The starting design was a 124-residue nanobody set against a DUF6566 domain-containing protein from Candidatus Spechtbacteria. Every structure and binding change described here was predicted by computation, and none was observed in an experiment.

Target sequence: MSQQITYRGYKIETKVYQDKDTGKWVPRVAISALDEARNFEETPVTWEEEFDTQEEAENFALDGIEFYIDEKF

Starting design: EVQLVESGGGLVRAGGSLRLSCAASLRPRYLRLLEVGWFRQDPGKEREFVAAIRWRSGTTSYPDSVKGRFTISKDNARNAVYLQMNNLKPEDTAVYYCAVWIPLFSPLEDLDYWGQGTQVTVSS

Computed backbone of the complex, before any changes:
């Protein structure tokens, strides 16, 4: 299951997945610019964290990418 | 913007101990996204990794040069990270920098912040 949100002109889709070796969930998103003129190629972002549930991993990834956007963009 | 303030440096004899502190001006919600650590540097040399702690999990890492002598820890209430340095040697003499970064895999530009550093001098 994935979520798709927009934040400060970026489209963010959650791409969390379950690691088959650990059974844990890994936070990951794909980020792209809403405005194609911004020359922002869709980019994967994966965190070096693992969670017991899909919901936890999704919430972590969304918090993480919003923080990143606020600090870098 | 994240600001880091180091303290606890000073002059100590070989074999002695020091405890460095690093306070972060960051909401606790965001600390759980970060890895925090210490680096050190002598003038004219490359910066050397010393210790790191992943805030959420508490997972720590150290290079062989300090393993068993240095311990990194965190204090959630104070938004602070500590480096306990035991059995200090003259070669541990350096400016010690606190740093924080996002532990991620991505083509995106890295996000990291650095303190101003605190001097540690270990005399024979």
């Amino acid at each position: 299951m994935s979520q798709q949100i927009t934040y400060r002109g970026y489209k963010i889709e959650t791409k969390v997945y379950q690691d088959k070796d650990t059974g844990k969930w890994v936070p990951r998103v794909a980020i792209s610019a809403l405005d194609e003129a911004r020359n922002f190629e869709e980019t994967p972002v994966t965190w070096e964290e693992e969670f017991d549930t899909q919901e936890e991993a999704e919430n972590f990834a969304l918090d993480g990418i919003e923080f990143y956007i606020d600090e870098k963009f | 913007e994240v600001q880091l303030v180091e303290s606890g440096g000073g002059l100590v004899r070989a074999g002695g101990s020091l405890r460095l502190s690093c306070a972060a001006s960051l909401r606790p919600r965001y600390l759980r996204l970060l890895e925090v650590g210490w680096f050190r540097q002598d003038p004219g040399k490359e910066r050397e990794f010393v210790a790191a702690i992943r805030w959420r999990s508490g997972t720590t890492s150290y290079p062989d040069s300090v393993k068993g002598r240095f311990t990194i820890s965190k204090d959630n209430a104070r938004n602070a990270v500590y480096l306990q340095m035991n059995n200090l040697k003259p070669e541990d003499t350096a400016v010690y920098y606190c740093a924080v970064w996002i532990p991620l895999f991505s083509p995106l530009e890295d996000l990291d912040y650095w303190g101003q550093g605190t001097q540690v001098t270990v005399s024979s």

Residues are numbered sequentially along each chain, without an antibody numbering scheme. The binder's CDR1 lay on a target helix, with Leu33 against target Phe60, Asp63, Gly64 and Phe67. From CDR2, Arg54 and Arg56 formed salt bridges with target Glu48 and Glu49. CDR3 ran along the target's strand and adjoining loop, pairing backbones with Thr46 and Glu48, then crossed to target Tyr68, Glu71 and Lys72.

The first variant made one change to the binder, Asp110→Tyr, and the predicted outcome was an improvement. The aspartate's backbone had hydrogen-bonded to target Lys72, which the tyrosine only grazed. Elsewhere, binder Arg32 gained contact with target Phe60, and Arg54 gained a salt bridge to target Glu49. The local contacts did not explain the gain, though shedding a negative charge may suit this acidic target. Tyr110 was carried forward.

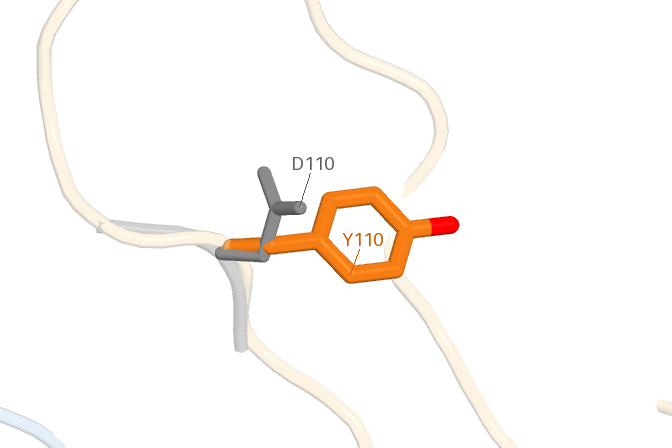
Asp110→Tyr, with the old side chain gray and the new one orange; target residues, blue in these close-ups, are too distant to appear here. Dashes in these pictures mark polar contacts in a single prediction; the discussion ignores those that don't recur across predictions.

Together, Phe105→Arg, Ser106→Val and Tyr113→Lys were predicted to be strongly unfavorable for binding. Arg105 added a salt bridge to target Glu50 and hydrogen bonds to the nearby backbone. However, Val106 lacked the hydroxyl that had bonded to the backbone of target Pro44, and Lys113 lost the tyrosine's hydrogen bond to target Glu71. New contacts at one position did not rescue the set.

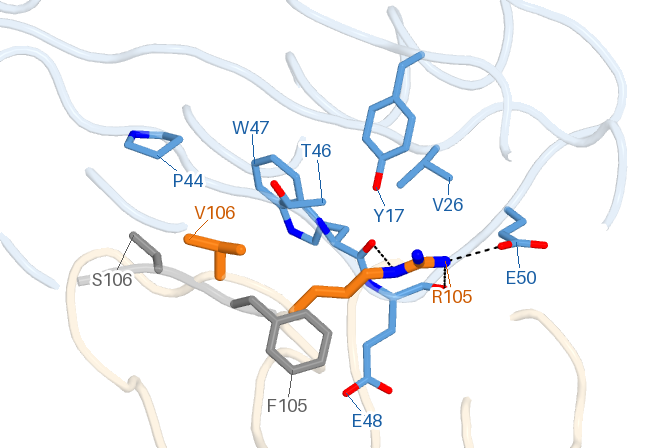
Phe105→Arg and Ser106→Val, with target residues including Pro44, Thr46, Glu48 and Glu50.

Owing to Tyr30→Leu, Arg56→Ser and Tyr110→Asp, the modelled complex weakened greatly. Leu30 still rested on target Phe67. Arg56 had paired with target Glu49 and reached Glu50 and Phe51, whereas the short, neutral serine managed only a hydrogen bond to Glu49. That loss probably added to the cost of undoing the earlier gain at position 110.

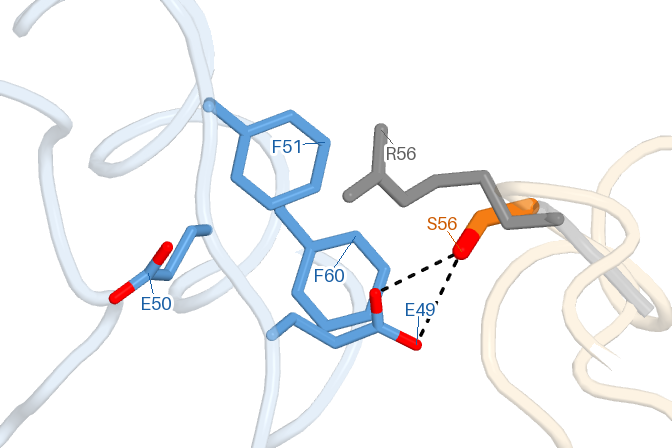
Arg56→Ser, with target Glu49, Glu50, Phe51 and Phe60.

A binder carrying Leu33→Phe, Leu34→Phe and Phe105→Ser outperformed the running best in predicted binding. Phe33 covered the same helical patch as the leucine, and Phe34 settled against target Phe67, which Leu34 had only brushed. Ser105 gave up side-chain contact with target Glu48 but kept the backbone bond to Thr46. Larger rings plausibly suit a helix face where glycine leaves room among phenylalanines, though no single change could be credited. All three were kept.

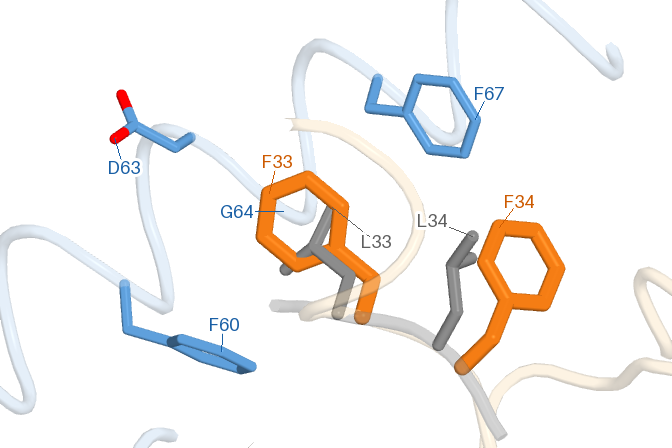
Leu33→Phe and Leu34→Phe, with target Phe60, Asp63, Gly64 and Phe67.

Due to Ser106→Ile, the predicted interaction was badly undermined. The serine had hydrogen-bonded to the backbone of target Pro44 and nestled against Val45. Isoleucine leaned on target Pro44 and Thr46 instead, and the binder's Pro107 lost its hold on target Thr43 and Pro44. A bulky, branched side chain seemed to push this turn out of place.

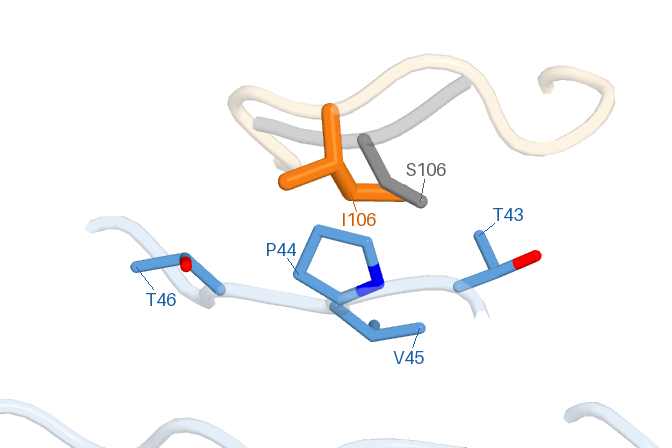
Ser106→Ile, with the target stretch from Thr43 to Thr46.

The binder next received Leu104→Trp, Ser105→Tyr and Leu108→Phe, and the outcome for predicted binding was essentially no change. Trp104 extended to target Ile65, Tyr105 lay on target Thr46 and Glu48, and Phe108 reached target Ile31, Phe40 and Phe73. Meanwhile, binder Ile102 left target Phe67, and both the Ser106 hydrogen bond and the Pro107 contact with target Pro44 disappeared. Gains and losses may have cancelled, and the running best stood.

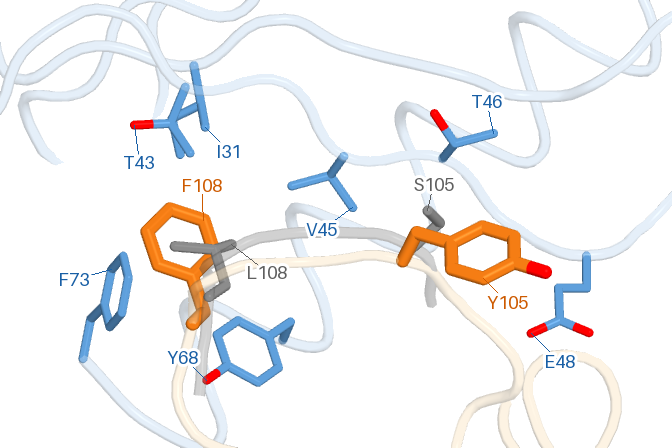
Leu108→Phe and Ser105→Tyr, with target residues including Ile31, Val45, Thr46, Glu48 and Tyr68.

The combination of Tyr30→Lys, Arg54→Leu and Ser106→Gly was very unfavorable for computed binding. Lys30 stayed on target Phe67, but Leu54 could make neither the salt bridge nor the hydrogen bond that arginine had made to target Glu48. The binder's Glu35 also came near that glutamate, bringing like charges together. Gly106, with no side chain, hardly met target Pro44.

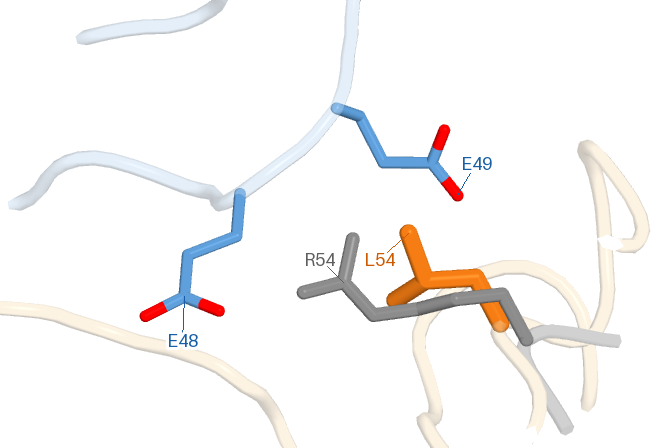
Arg54→Leu, with target Glu48 and Glu49.

With Arg32→Gln, Leu108→Phe and Tyr113→Phe, the modelled complex weakened sharply. Gln32 touched target Phe60 but gave up the salt bridge to Asp63, and Phe113 lacked the hydroxyl that had bonded to target Glu71. Phe108 again reached further than leucine while the binder's neighboring turn loosened. Since Phe108 had appeared in a neutral variant, the changes at 32 and 113 were the likelier causes.

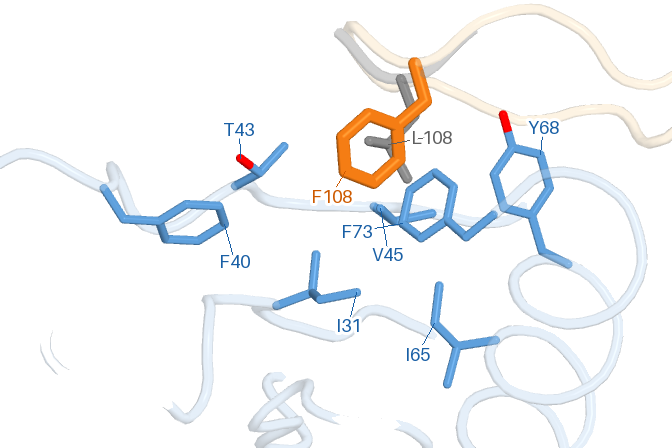
Leu108→Phe, with target residues including Ile31, Thr43, Val45, Tyr68 and Phe73.

The variant bearing Phe33→Trp, Arg54→Lys and Leu111→Met fell far short of the running best in predicted binding. Trp33 and Met111 kept their predecessors' partners, although binder Tyr110 and Tyr113 lost their hydrogen bonds to target Lys72 and Glu71. Lys54 retained a positive charge yet scarcely reached target Glu48 or Glu49. Arginine's longer reach and broad hydrogen-bonding head may matter here as well as its charge.

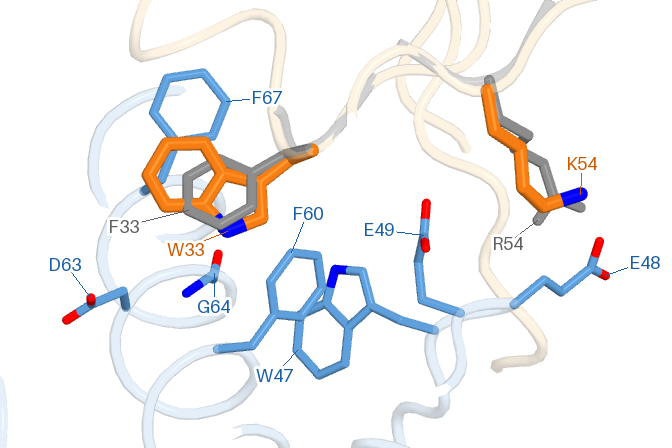
Phe33→Trp and Arg54→Lys, with target residues including Glu48, Glu49, Phe60 and Phe67.

Because of Leu108→Asp, the computed interaction was severely undermined. Leucine had sat among target Thr43, Val45 and Tyr68, while aspartate found no lasting partner, and binder Ser106 shifted its hydrogen bonding to target Thr46. Burying a charge in a nonpolar site costs it contact with water, which probably explains why the aspartate stayed out.

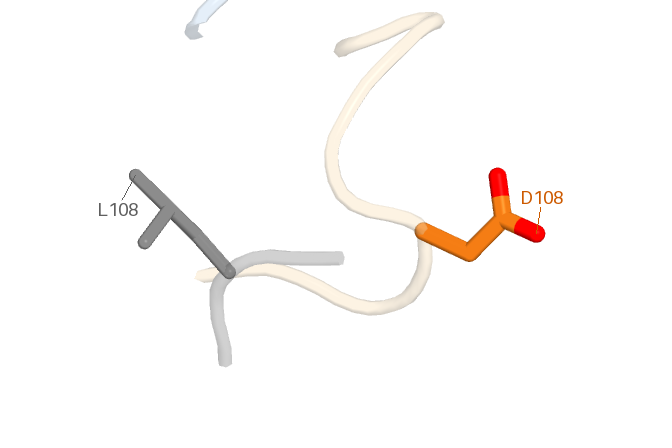
Leu108→Asp, with the old binder laid onto the new pose and no target residue near enough to draw.

Another variant introduced Phe33→Asn, Pro107→Leu and Tyr113→Glu, and the result was a steep decline in predicted binding. It could not be placed reliably on the target, so its contacts were unknown. On chemical grounds, Asn33 would cover the hydrophobic helix face poorly, and Glu113 could repel target Glu71. The part played by Leu107 was unclear.

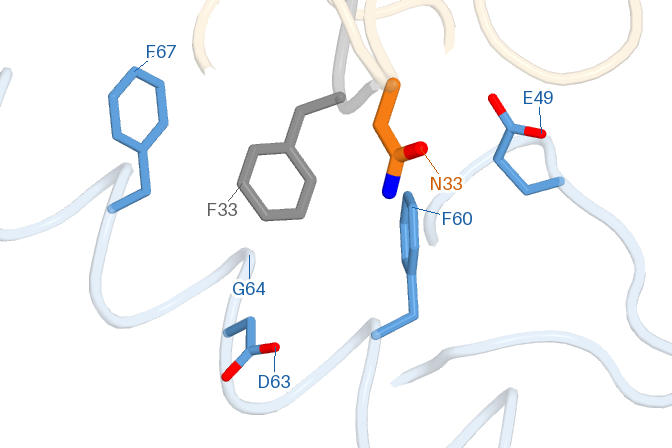
Phe33→Asn, with the variant laid onto the earlier design's pose beside target Glu49, Phe60, Asp63, Gly64 and Phe67.

Tyr30→Phe, Ser105→Val and Leu108→Gly were, as a set, highly unfavorable for modelled binding. Phe30 remained on target Phe67, and Val105 kept its backbone bond while adding contact with target Thr46 and Glu48. Gly108 all but vacated the leucine's site, and binder Ser106 again moved to target Thr46. The resemblance to Leu108→Asp suggested that an unfilled site was costly even without a charge.

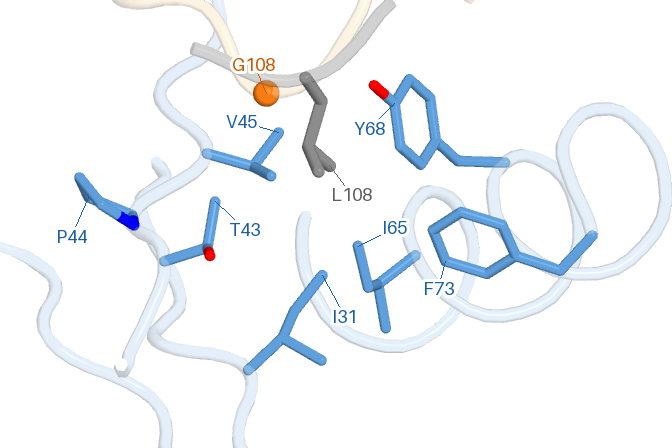
Leu108→Gly, with target residues including Thr43, Pro44, Val45 and Tyr68.

Owing to Tyr30→His, Ser57→Thr and Thr59→Ser, the complex was predicted to strengthen. His30 lay on target Phe67 as tyrosine had, Thr57 came just within reach of target Glu49, and Ser59 stayed clear of the interface. Binder Arg54 even lost its salt bridge to target Glu48. These contacts offered no clear reason for the gain. The three changes joined the running best.

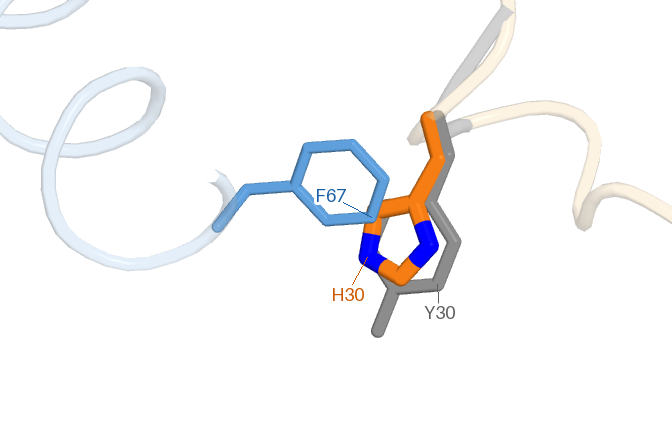
Tyr30→His, with target Phe67.

Carrying His30→Thr, Leu104→Ile and Ser106→Gly, the binder underperformed the running best in computed binding. Thr30 still met target Phe67, and Ile104 kept target Val45, Trp47 and Tyr68 while adding Thr46. The clearest loss was at Gly106, which gave up the serine's hydrogen bond and its fit against target Val45. The position may need a side chain that is both small and polar.

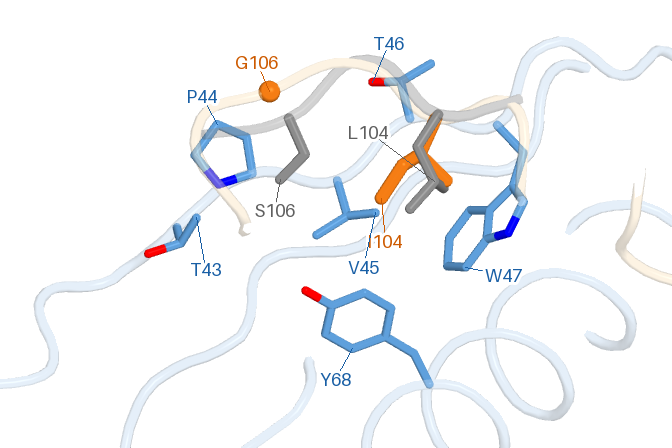
Leu104→Ile and Ser106→Gly, with target Thr43 through Trp47 and Tyr68.

Due to Pro103→Trp, the predicted interaction was undermined. Tryptophan kept both the backbone hydrogen bond and the packing against target Glu48, so the contacts did not account for the decline. Proline's ring restricts the backbone and may have held CDR3 in a shape ready to bind.

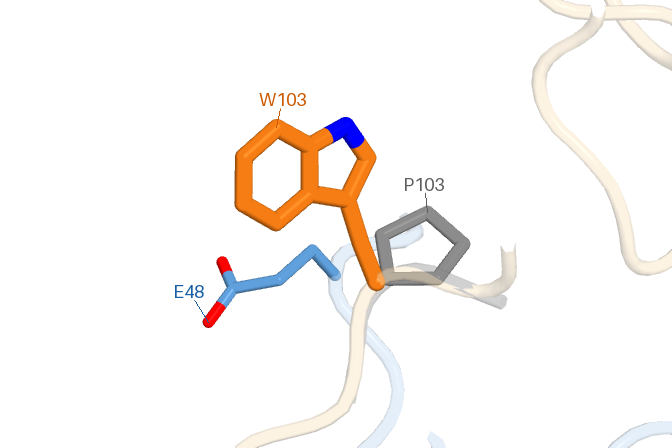
Pro103→Trp, with target Glu48.

Three further changes were made to the binder, Pro28→Ser, Glu35→Ala and Val36→Met, and predicted binding stayed about level. None of these positions held a steady contact with the target before or after. Binder Arg54 regained its salt bridge to target Glu48 while losing packing on Glu49, with no evident net benefit. The changes were not kept.

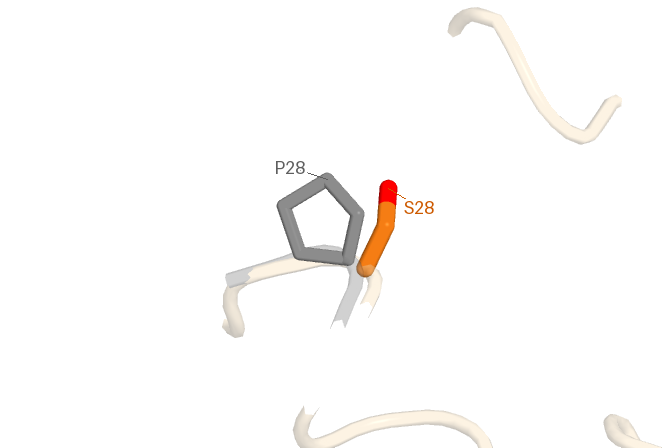
Pro28→Ser, with no target residue close enough to be drawn.

Arg29→Glu, Val36→Met and Pro107→Ser were together about neutral for predicted binding. Positions 29 and 36 stayed off the interface, despite the charge reversal at 29. Ser107 only skimmed target Thr43, where proline had rested on both Thr43 and Pro44, suggesting that this contact contributed little. The running best was unchanged.

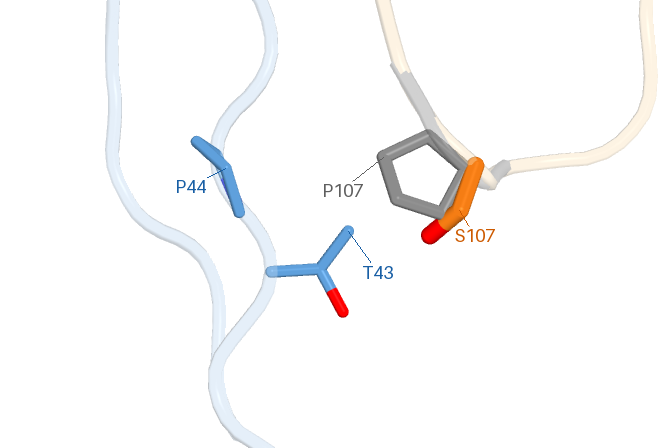
Pro107→Ser, with target Thr43 and Pro44.

As a result of His30→Leu, Phe34→Leu and Ser105→Phe, the modelled complex weakened. Both leucines still touched target Phe67, and Phe105 regained contact with target Glu48. However, binder Leu104 slipped off target Tyr68, and Tyr110 lost its backbone bond to target Lys72. The result supported the earlier choices as a group without separating them.

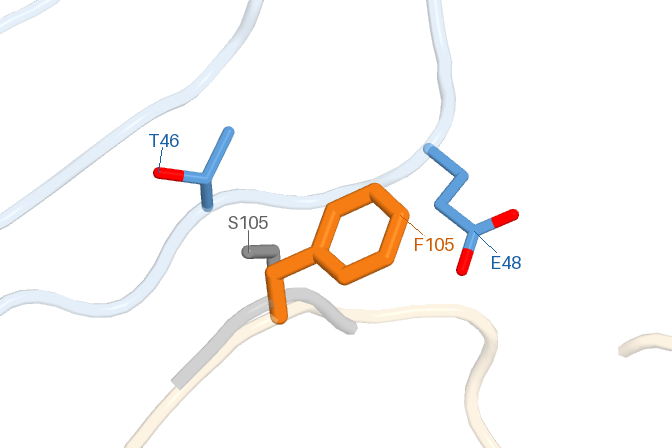
Ser105→Phe, with target Thr46 and Glu48.

A binder with His30→Asn, Phe33→Leu and Tyr113→Asn lagged far behind the running best in predicted binding. Asn30 stayed on target Phe67, but Leu33 no longer reached target Asp63, and the short Asn113 lost target Glu71. Binder Arg32 also lost its salt bridge, and Leu104 came away from target Val45 and Tyr68, so the disruption spread across two loops.

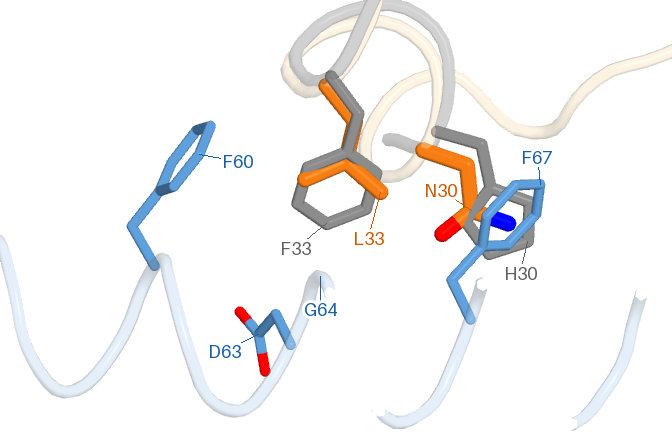
Phe33→Leu and His30→Asn, with target Phe60, Asp63, Gly64 and Phe67.

The best design overall combined Tyr30→His, Leu33→Phe, Leu34→Phe, Ser57→Thr, Thr59→Ser, Phe105→Ser and Asp110→Tyr. It was predicted to bind far better than the start, and its interface was modelled with confidence.

Final design: EVQLVESGGGLVRAGGSLRLSCAASLRPRHLRFFEVGWFRQDPGKEREFVAAIRWRTGSTSYPDSVKGRFTISKDNARNAVYLQMNNLKPEDTAVYYCAVWIPLSSPLEYLDYWGQGTQVTVSS

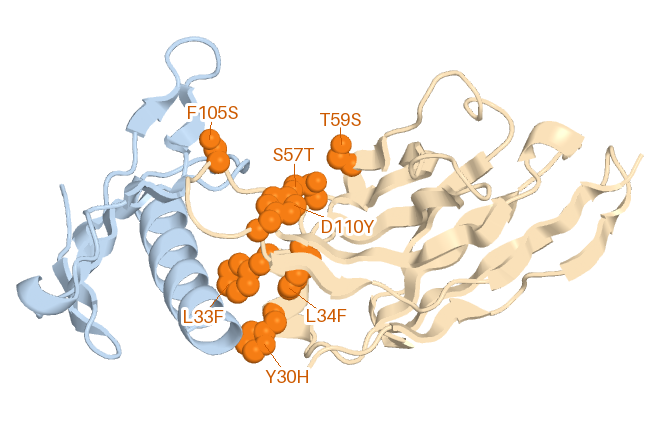
The final complex, with the target pale blue, the binder pale orange and side chains that differ from the start as orange spheres.

For this target, the predictions favor hydrophobic cover on two patches. Binder Phe33 and Phe34 suited the helix face around target Gly64 and Phe67, with His30 alongside, though these changes came only in groups. Binder Leu104 and Leu108 filled the space between target Val45 and Tyr68. Larger rings there were tolerated in one variant without gain, while aspartate or glycine at 108 is best avoided.

Along the target strand, the predictions favor Pro103 and Ser106, each supported by a single-change variant, and a backbone at 105 paired with target Thr46. Bulky or branched residues at 106 fared poorly, as did variants with glycine there.

Around these patches, they favor arginines at binder positions 32, 54 and 56, facing target Asp63, Glu48 and Glu49, and Tyr113 bonded to target Glu71. Every variant that replaced one of these was predicted to bind far worse, although always with other changes present. Tyrosine was preferred to aspartate at 110, and binder positions 28, 29, 35, 36 and 107 appeared to leave the most freedom.